Redesigning a minibinder for an HTH luxR-type domain-containing protein

The target is an HTH luxR-type domain-containing protein: MVGKPVLDEEDLRLLRLLAAGLPLETVARQLGLSERTVRRRIRAVCDRLGVNAPIQAVVWAVRRGML

The starting binder is: QNEMQALFKKLLEKMAKEGNLEEAYKMFLKDGEKFIKNFEKQHPNPSDEVIDEEDDFKDTLEGLFSKDEDFLYNAAARRRARRAARAARRRRRQ

All structures and binding changes described here are computed predictions, not measurements.

Q: The first variant, D59F+R83M, replaces binder residues in helices 3 and 4 that have no lasting target contact. True or false: it is predicted to bind less tightly than the starting design.

A: False; predicted binding is roughly equal, so the start remains the incumbent, the best design so far. The binder shifts and its Tyr25 meets target Gln56, but neither new side chain finds a partner, which may explain the tie.

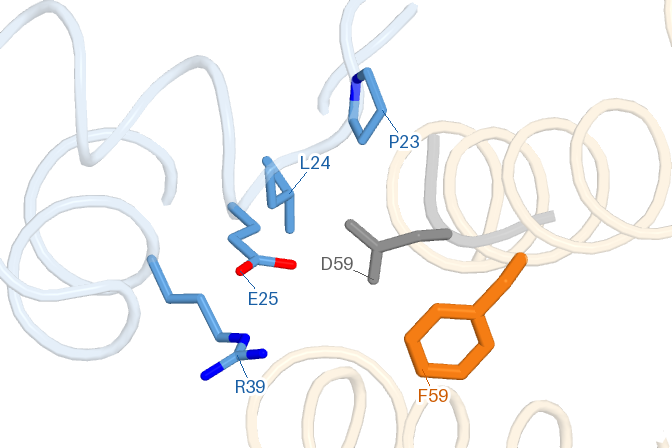
D59F near target Pro23, Leu24, Glu25 and Arg39, with the old side chain gray, the new one orange and target residues blue. Each close-up shows one of several predicted models, with close polar atoms joined by dashes; some don't hold up in repeat predictions, and the text doesn't count them.

Q: Can F8L+E18P+L21E+T60I be regarded as beneficial? Binder Phe8 covers target Ala19, Ala20 and Gly21, and binder Thr60 hydrogen-bonds to that glycine. Target Arg63 bonds to the backbone of binder Glu18 and grazes binder Leu21.

A: No, it is predicted to be inconsequential and is dropped. In a shifted pose, Leu8 keeps only target Ala19 and both hydrogen bonds disappear, while Glu21 forms a salt bridge with target Arg63 and Ile60 covers target Gly21 through Pro23. Gains and losses may cancel.

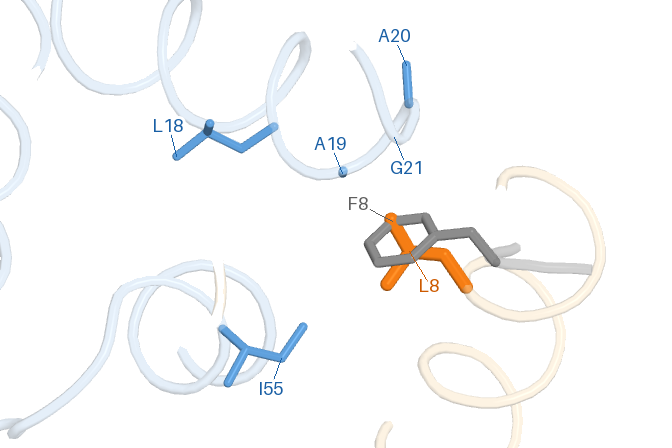
F8L beside target Ala19, Ala20 and Gly21.

Q: Binder Gly63 in helix 3 and Ser66 in the following loop only brush the target around Pro54. What would you anticipate from G63T+S66E?

A: A predicted improvement, and both changes are kept. Glu66 forms a salt bridge with target Arg39, while Thr63 touches only lightly. The binder resettles, adding backbone hydrogen bonds to target Gln56 and Arg63. The charge pairing and the new seating could both help.

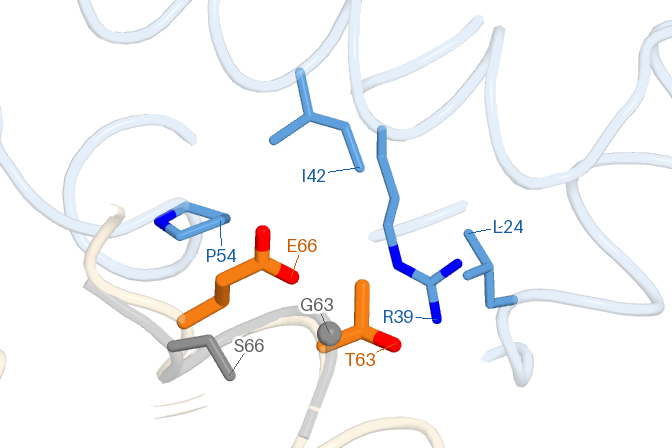
G63T+S66E with target Leu24, Arg39, Ile42 and Pro54.

Q: Binder Tyr25 in helix 2 rests against target Ala53, Ile55 and Gln56, while binder Thr63 skims target Leu24, Ile42 and Pro54. Is Y25K+T63I beneficial, detrimental or neutral?

A: Strongly detrimental in the prediction. No reliable complex emerges, so there are no contacts to inspect. One possibility is that a charged lysine is poorly suited to covering the target's hydrophobic Ile55.

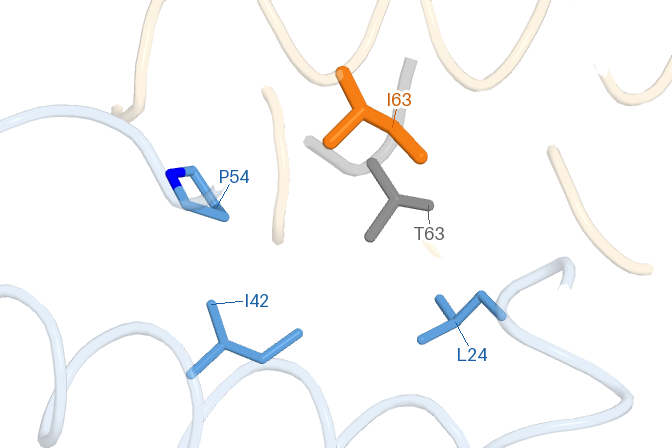
T63I laid onto the incumbent's pose, near target Leu24, Ile42 and Pro54.

Q: What's the verdict on T63I+K67E, which pairs the same isoleucine with a charge reversal at binder Lys67, a loop residue lying against target Asn52?

A: Unfavorable: weaker predicted binding. Ile63 reaches target Leu24 and Glu67 adds target Ala53, but binder Leu21 loses its hold on target Gln56 and Trp60, perhaps the greater cost. The milder decline here hints that Y25K contributed to the previous one.

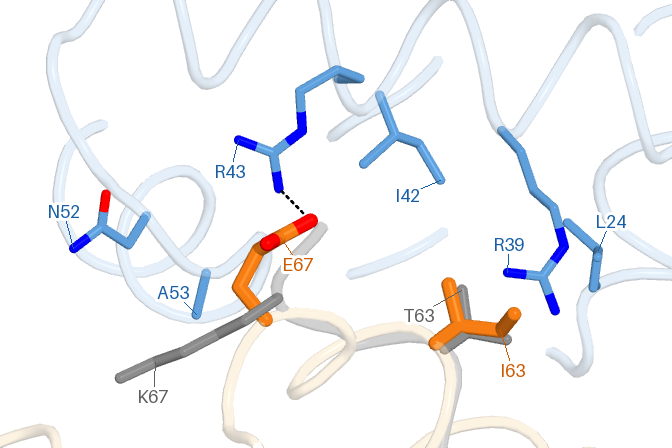
T63I+K67E with target Leu24, Asn52 and Ala53.

Q: Binder Phe8 covers target Ala19 through Gly21, Glu22 hydrogen-bonds to target Gln56, and Asp56 leans on target Pro23. Does F8L+E22M+D56E bind less well than the incumbent in the model?

A: Yes, it is predicted to bind far less well and cannot be placed with confidence. Since F8L appeared in an earlier neutral variant, suspicion leans toward the other changes, though neither is tested alone.

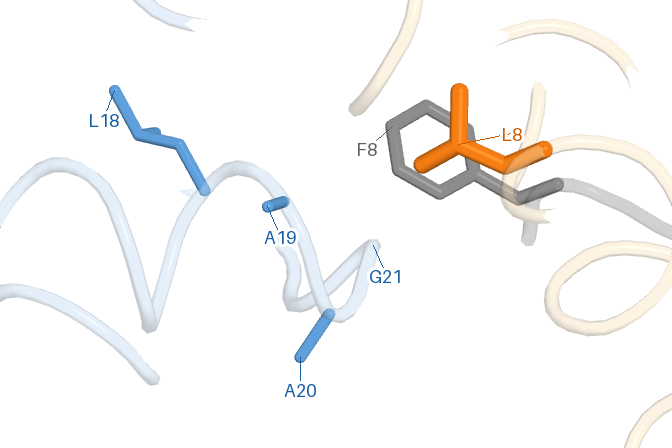
F8L near target Leu18, Ala19, Ala20 and Gly21.

Q: F8S+M15E puts polar residues in binder helix 1, replacing that same phenylalanine and a methionine that grazes target Val59. True or false: predicted binding weakens.

A: True, and the computed loss is large. Ser8 hydrogen-bonds to the backbone of target Ala19, but binder Leu12 loses that alanine, and Glu15 hardly reaches target Arg63. A hydrogen bond is probably poor compensation for lost nonpolar cover.

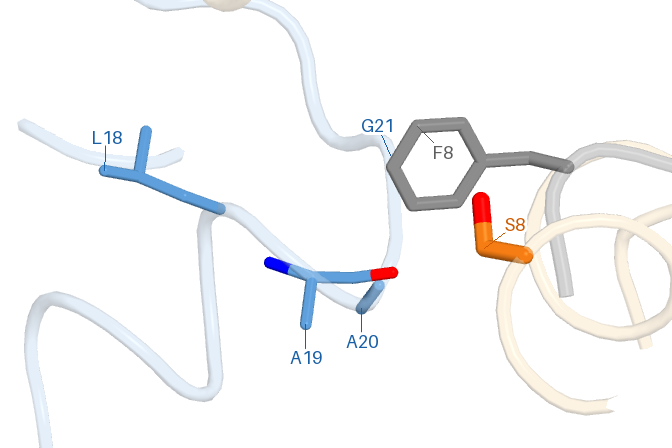
F8S beside target Leu18 through Gly21.

Q: In binder helix 3, Asp59 just reaches target Pro23, and Thr60 hydrogen-bonds to the backbone of target Gly21 and Leu22. Can D59E+T60L be regarded as beneficial?

A: Yes, it is predicted to be beneficial and becomes the incumbent. Glu59 forms a salt bridge with target Arg39, despite the like charge of target Glu35 nearby. Leu60 gives up the hydrogen bonds but stays against target Gly21. Glutamate's longer reach, leucine's nonpolar bulk or both may be responsible.

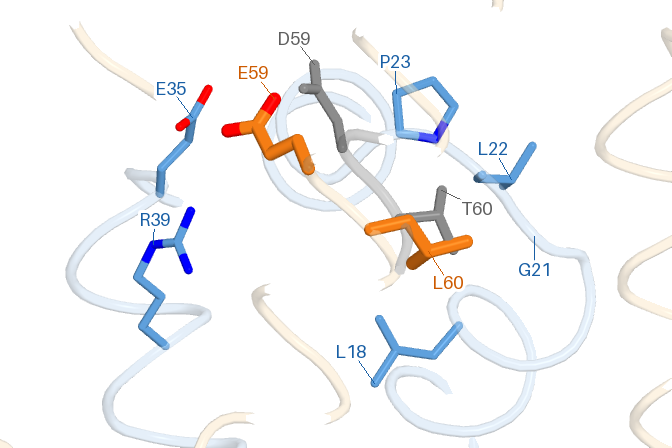
D59E+T60L with target Gly21, Leu22, Glu35 and Arg39.

Q: What would you anticipate from Y25M+A77R? Binder Tyr25 still lies on target Ala53, Ile55 and Gln56, while binder Ala77 in helix 4 has no regular partner.

A: An improvement in modelled binding, and the pair is carried forward. Met25 retains target Ile55 and Gln56, suggesting that a flexible nonpolar chain can replace the ring. Arg77 makes no lasting contact, but binder Arg86 now pairs with target Glu25 and binder Glu59 meets target Leu24, so the benefit may be indirect.

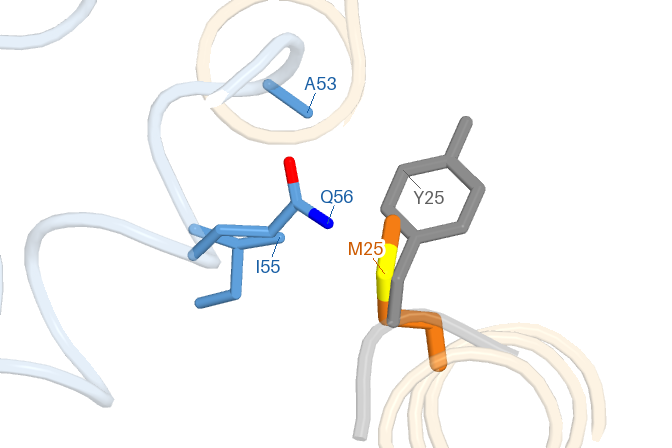
Y25M against target Ala53, Ile55 and Gln56.

Q: Which label fits L7K+K10E+E18A+R92A: beneficial, detrimental or neutral? Among these binder residues only Glu18, in a loop, engages the target, through a backbone hydrogen bond to its Arg63.

A: Beneficial, by prediction, and all four changes stay. Ala18 preserves the bond, which needs no particular side chain, and the others remain off the interface. The contacts do not explain this gain.

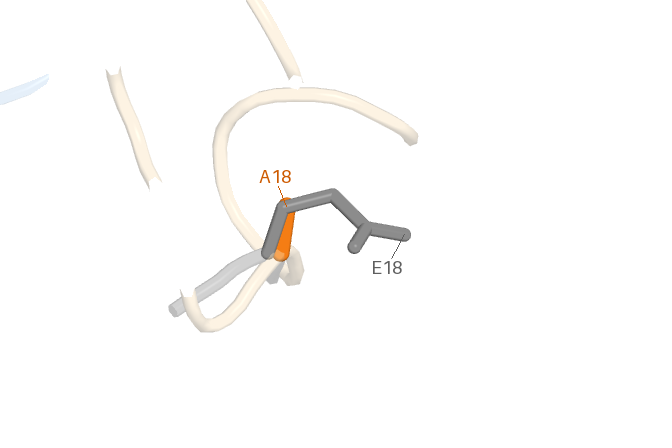
E18A, with no target residue near enough to draw.

Q: Binder Phe8 and Phe65 cover target Ala19 and Ile55 respectively, Glu59 pairs with target Arg39, and Glu66 makes a backbone hydrogen bond to target Arg43. What's the verdict on F8M+E59D+F65V+E66I?

A: Unfavorable: weaker computed binding. Met8 keeps the ring's partners, but Asp59 loses the salt bridge, Val65 leaves target Ile55, and Ile66 lacks the hydrogen bond. Shortening the side chains at 59 and 65 is a plausible cause.

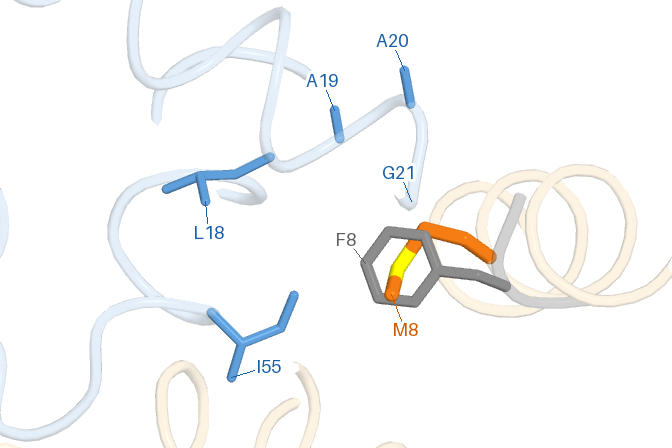
F8M near target Ala19, Gly21 and Ile55.

Q: Binder Lys9 touches target Ala20, Leu61 has no stable target contact, and Arg83 forms a salt bridge with target Glu35. Is K9Q+L61V+R83I expected to bind less well than the incumbent?

A: No, it is predicted to bind better and takes over. Gln9 adds a hydrogen bond to the backbone of target Ala20. Val61 and Ile83 have no target partners, but binder Phe71 and Leu72 in helix 4 settle against target Arg39. These additions may outweigh the lost salt bridge.

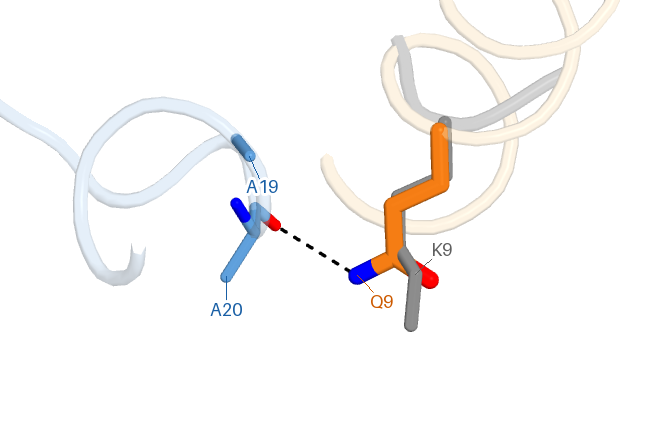
K9Q beside target Ala19 and Ala20.

Q: Binder Leu21 lies against target Gln56 and Val59, and binder Arg82 pairs with target Glu35 while close to target Arg39. True or false: L21A+R82E weakens predicted binding.

A: False; predicted binding is roughly equal, and the incumbent stays. Neither new residue holds the target, but binder Asp68 gains a salt bridge with target Arg43. The old contacts seem dispensable or compensated.

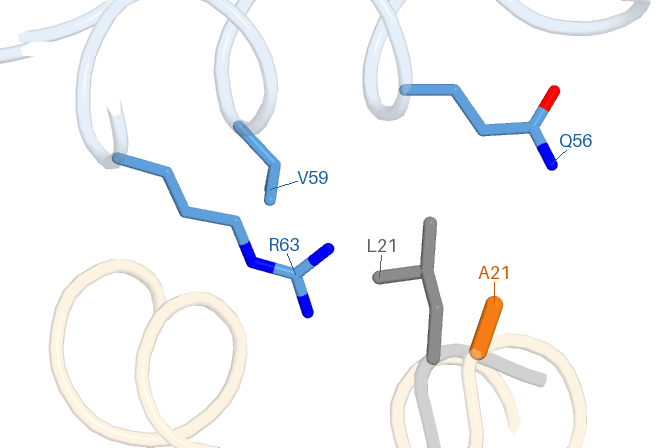
L21A near target Gln56, Val59 and Arg63.

Q: Can E22D+I36A+R80A be regarded as beneficial? None of these binder residues, in helices 2 and 4, consistently touches the target in the incumbent.

A: No, it is predicted to be highly detrimental. The replacements make no lasting contacts either, yet the pose moves and binder Leu60 loses target Leu24. An effect on the binder's own fold is possible, since aspartate favors helices less than glutamate and alanine fills less space than isoleucine.

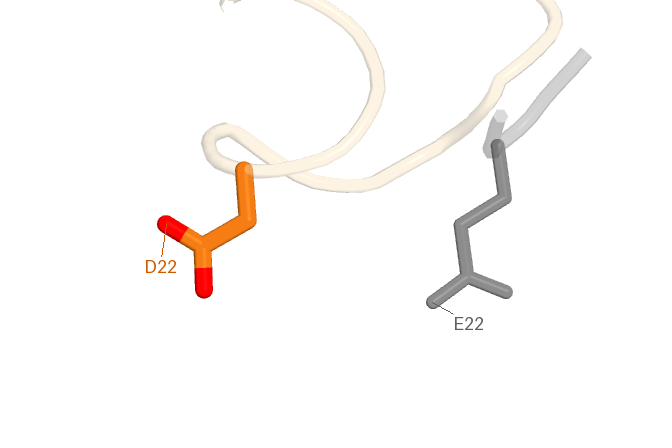
E22D, with the old binder laid onto the new pose and no target residue close enough to draw.

Q: Binder Leu12 sits on target Ala19 and Val58, Leu60 on target Gly21 and Leu24, and Phe71 on target Arg39 and Pro54, while binder Arg79 pairs with target Glu35. Is L12E+L60F+F71Q+R79Y beneficial, detrimental or neutral?

A: Severely detrimental in the model, which finds no dependable placement. Burying a charge at position 12 is a likely problem, though crowding at 60 or losing the helix 4 contacts could also matter.

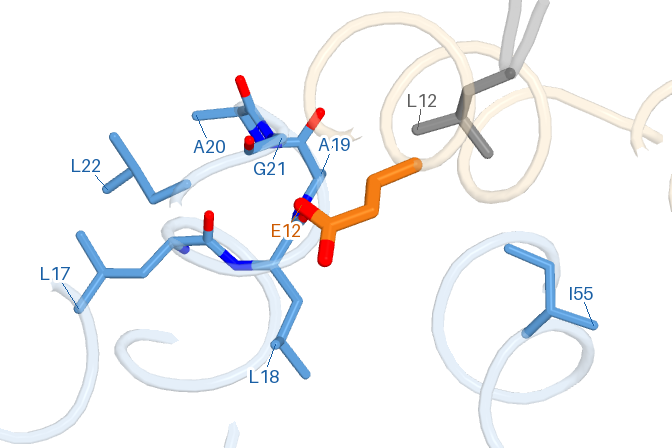
L12E laid onto the incumbent's pose, near target Leu18, Ala19 and Ile55.

Q: Binder Glu22 has no steady partner, and the binder's loop residue Asp68 only brushes target Arg43. Is E22D+D68F expected to bind less well than the incumbent?

A: Yes, far less well by prediction. Neither replacement engages the target, binder Glu59 loses target Leu24, and binder Phe71 loses target Arg39. Both variants containing E22D fare badly, which makes it a suspect without proving the case.

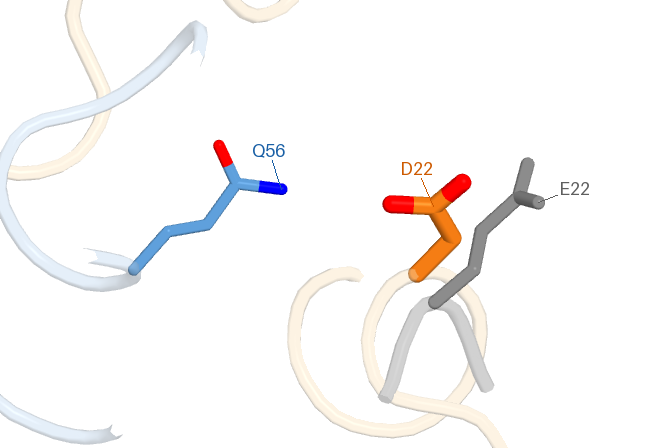
E22D near target Gln56.

The best design overall carries G63T+S66E, D59E+T60L, Y25M+A77R, L7K+K10E+E18A+R92A and K9Q+L61V+R83I, and is predicted to bind far better than the start, with a confidently modelled interface.

Its sequence is: QNEMQAKFQELLEKMAKAGNLEEAMKMFLKDGEKFIKNFEKQHPNPSDEVIDEEDDFKELVETLFEKDEDFLYNAARRRRARIAARAARRRARQ

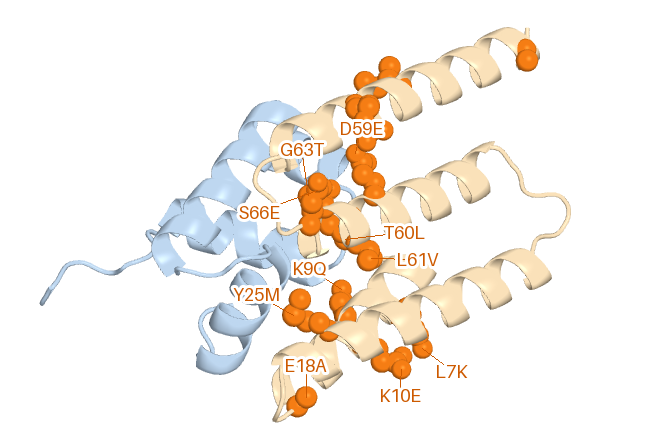
The final complex, with the target pale blue, the binder pale orange and side chains that differ from the start as orange spheres.

The predictions favor a binder with a nonpolar center. Binder Phe8 and Leu12 cover the area around target Ala19, and Leu60 lies on target Gly21 and Leu24. Binder Met15, Met25, Leu64 and Phe65 surround target Ile55. Hydrogen bonds involving backbone atoms tie binder Gln9 to target Ala20, Leu64 to target Ile55, and Ala16 and Ala18 to target Arg63.

Around that center, they favor long side chains of complementary charge: glutamate at binder position 59 for target Arg39, arginines at 79 and 82 for target Glu35, and arginine at 86 for target Glu25, although the one at 82 appears replaceable. Binder Phe71 and Leu72 add nonpolar packing along target Arg39.

They disfavor variants that put polar or charged residues at binder positions 8, 12, 15 or 25, shorten the side chains at 59 and 65, or replace Glu22 or Thr63. Because these changes always come in combination, each warning remains an inference.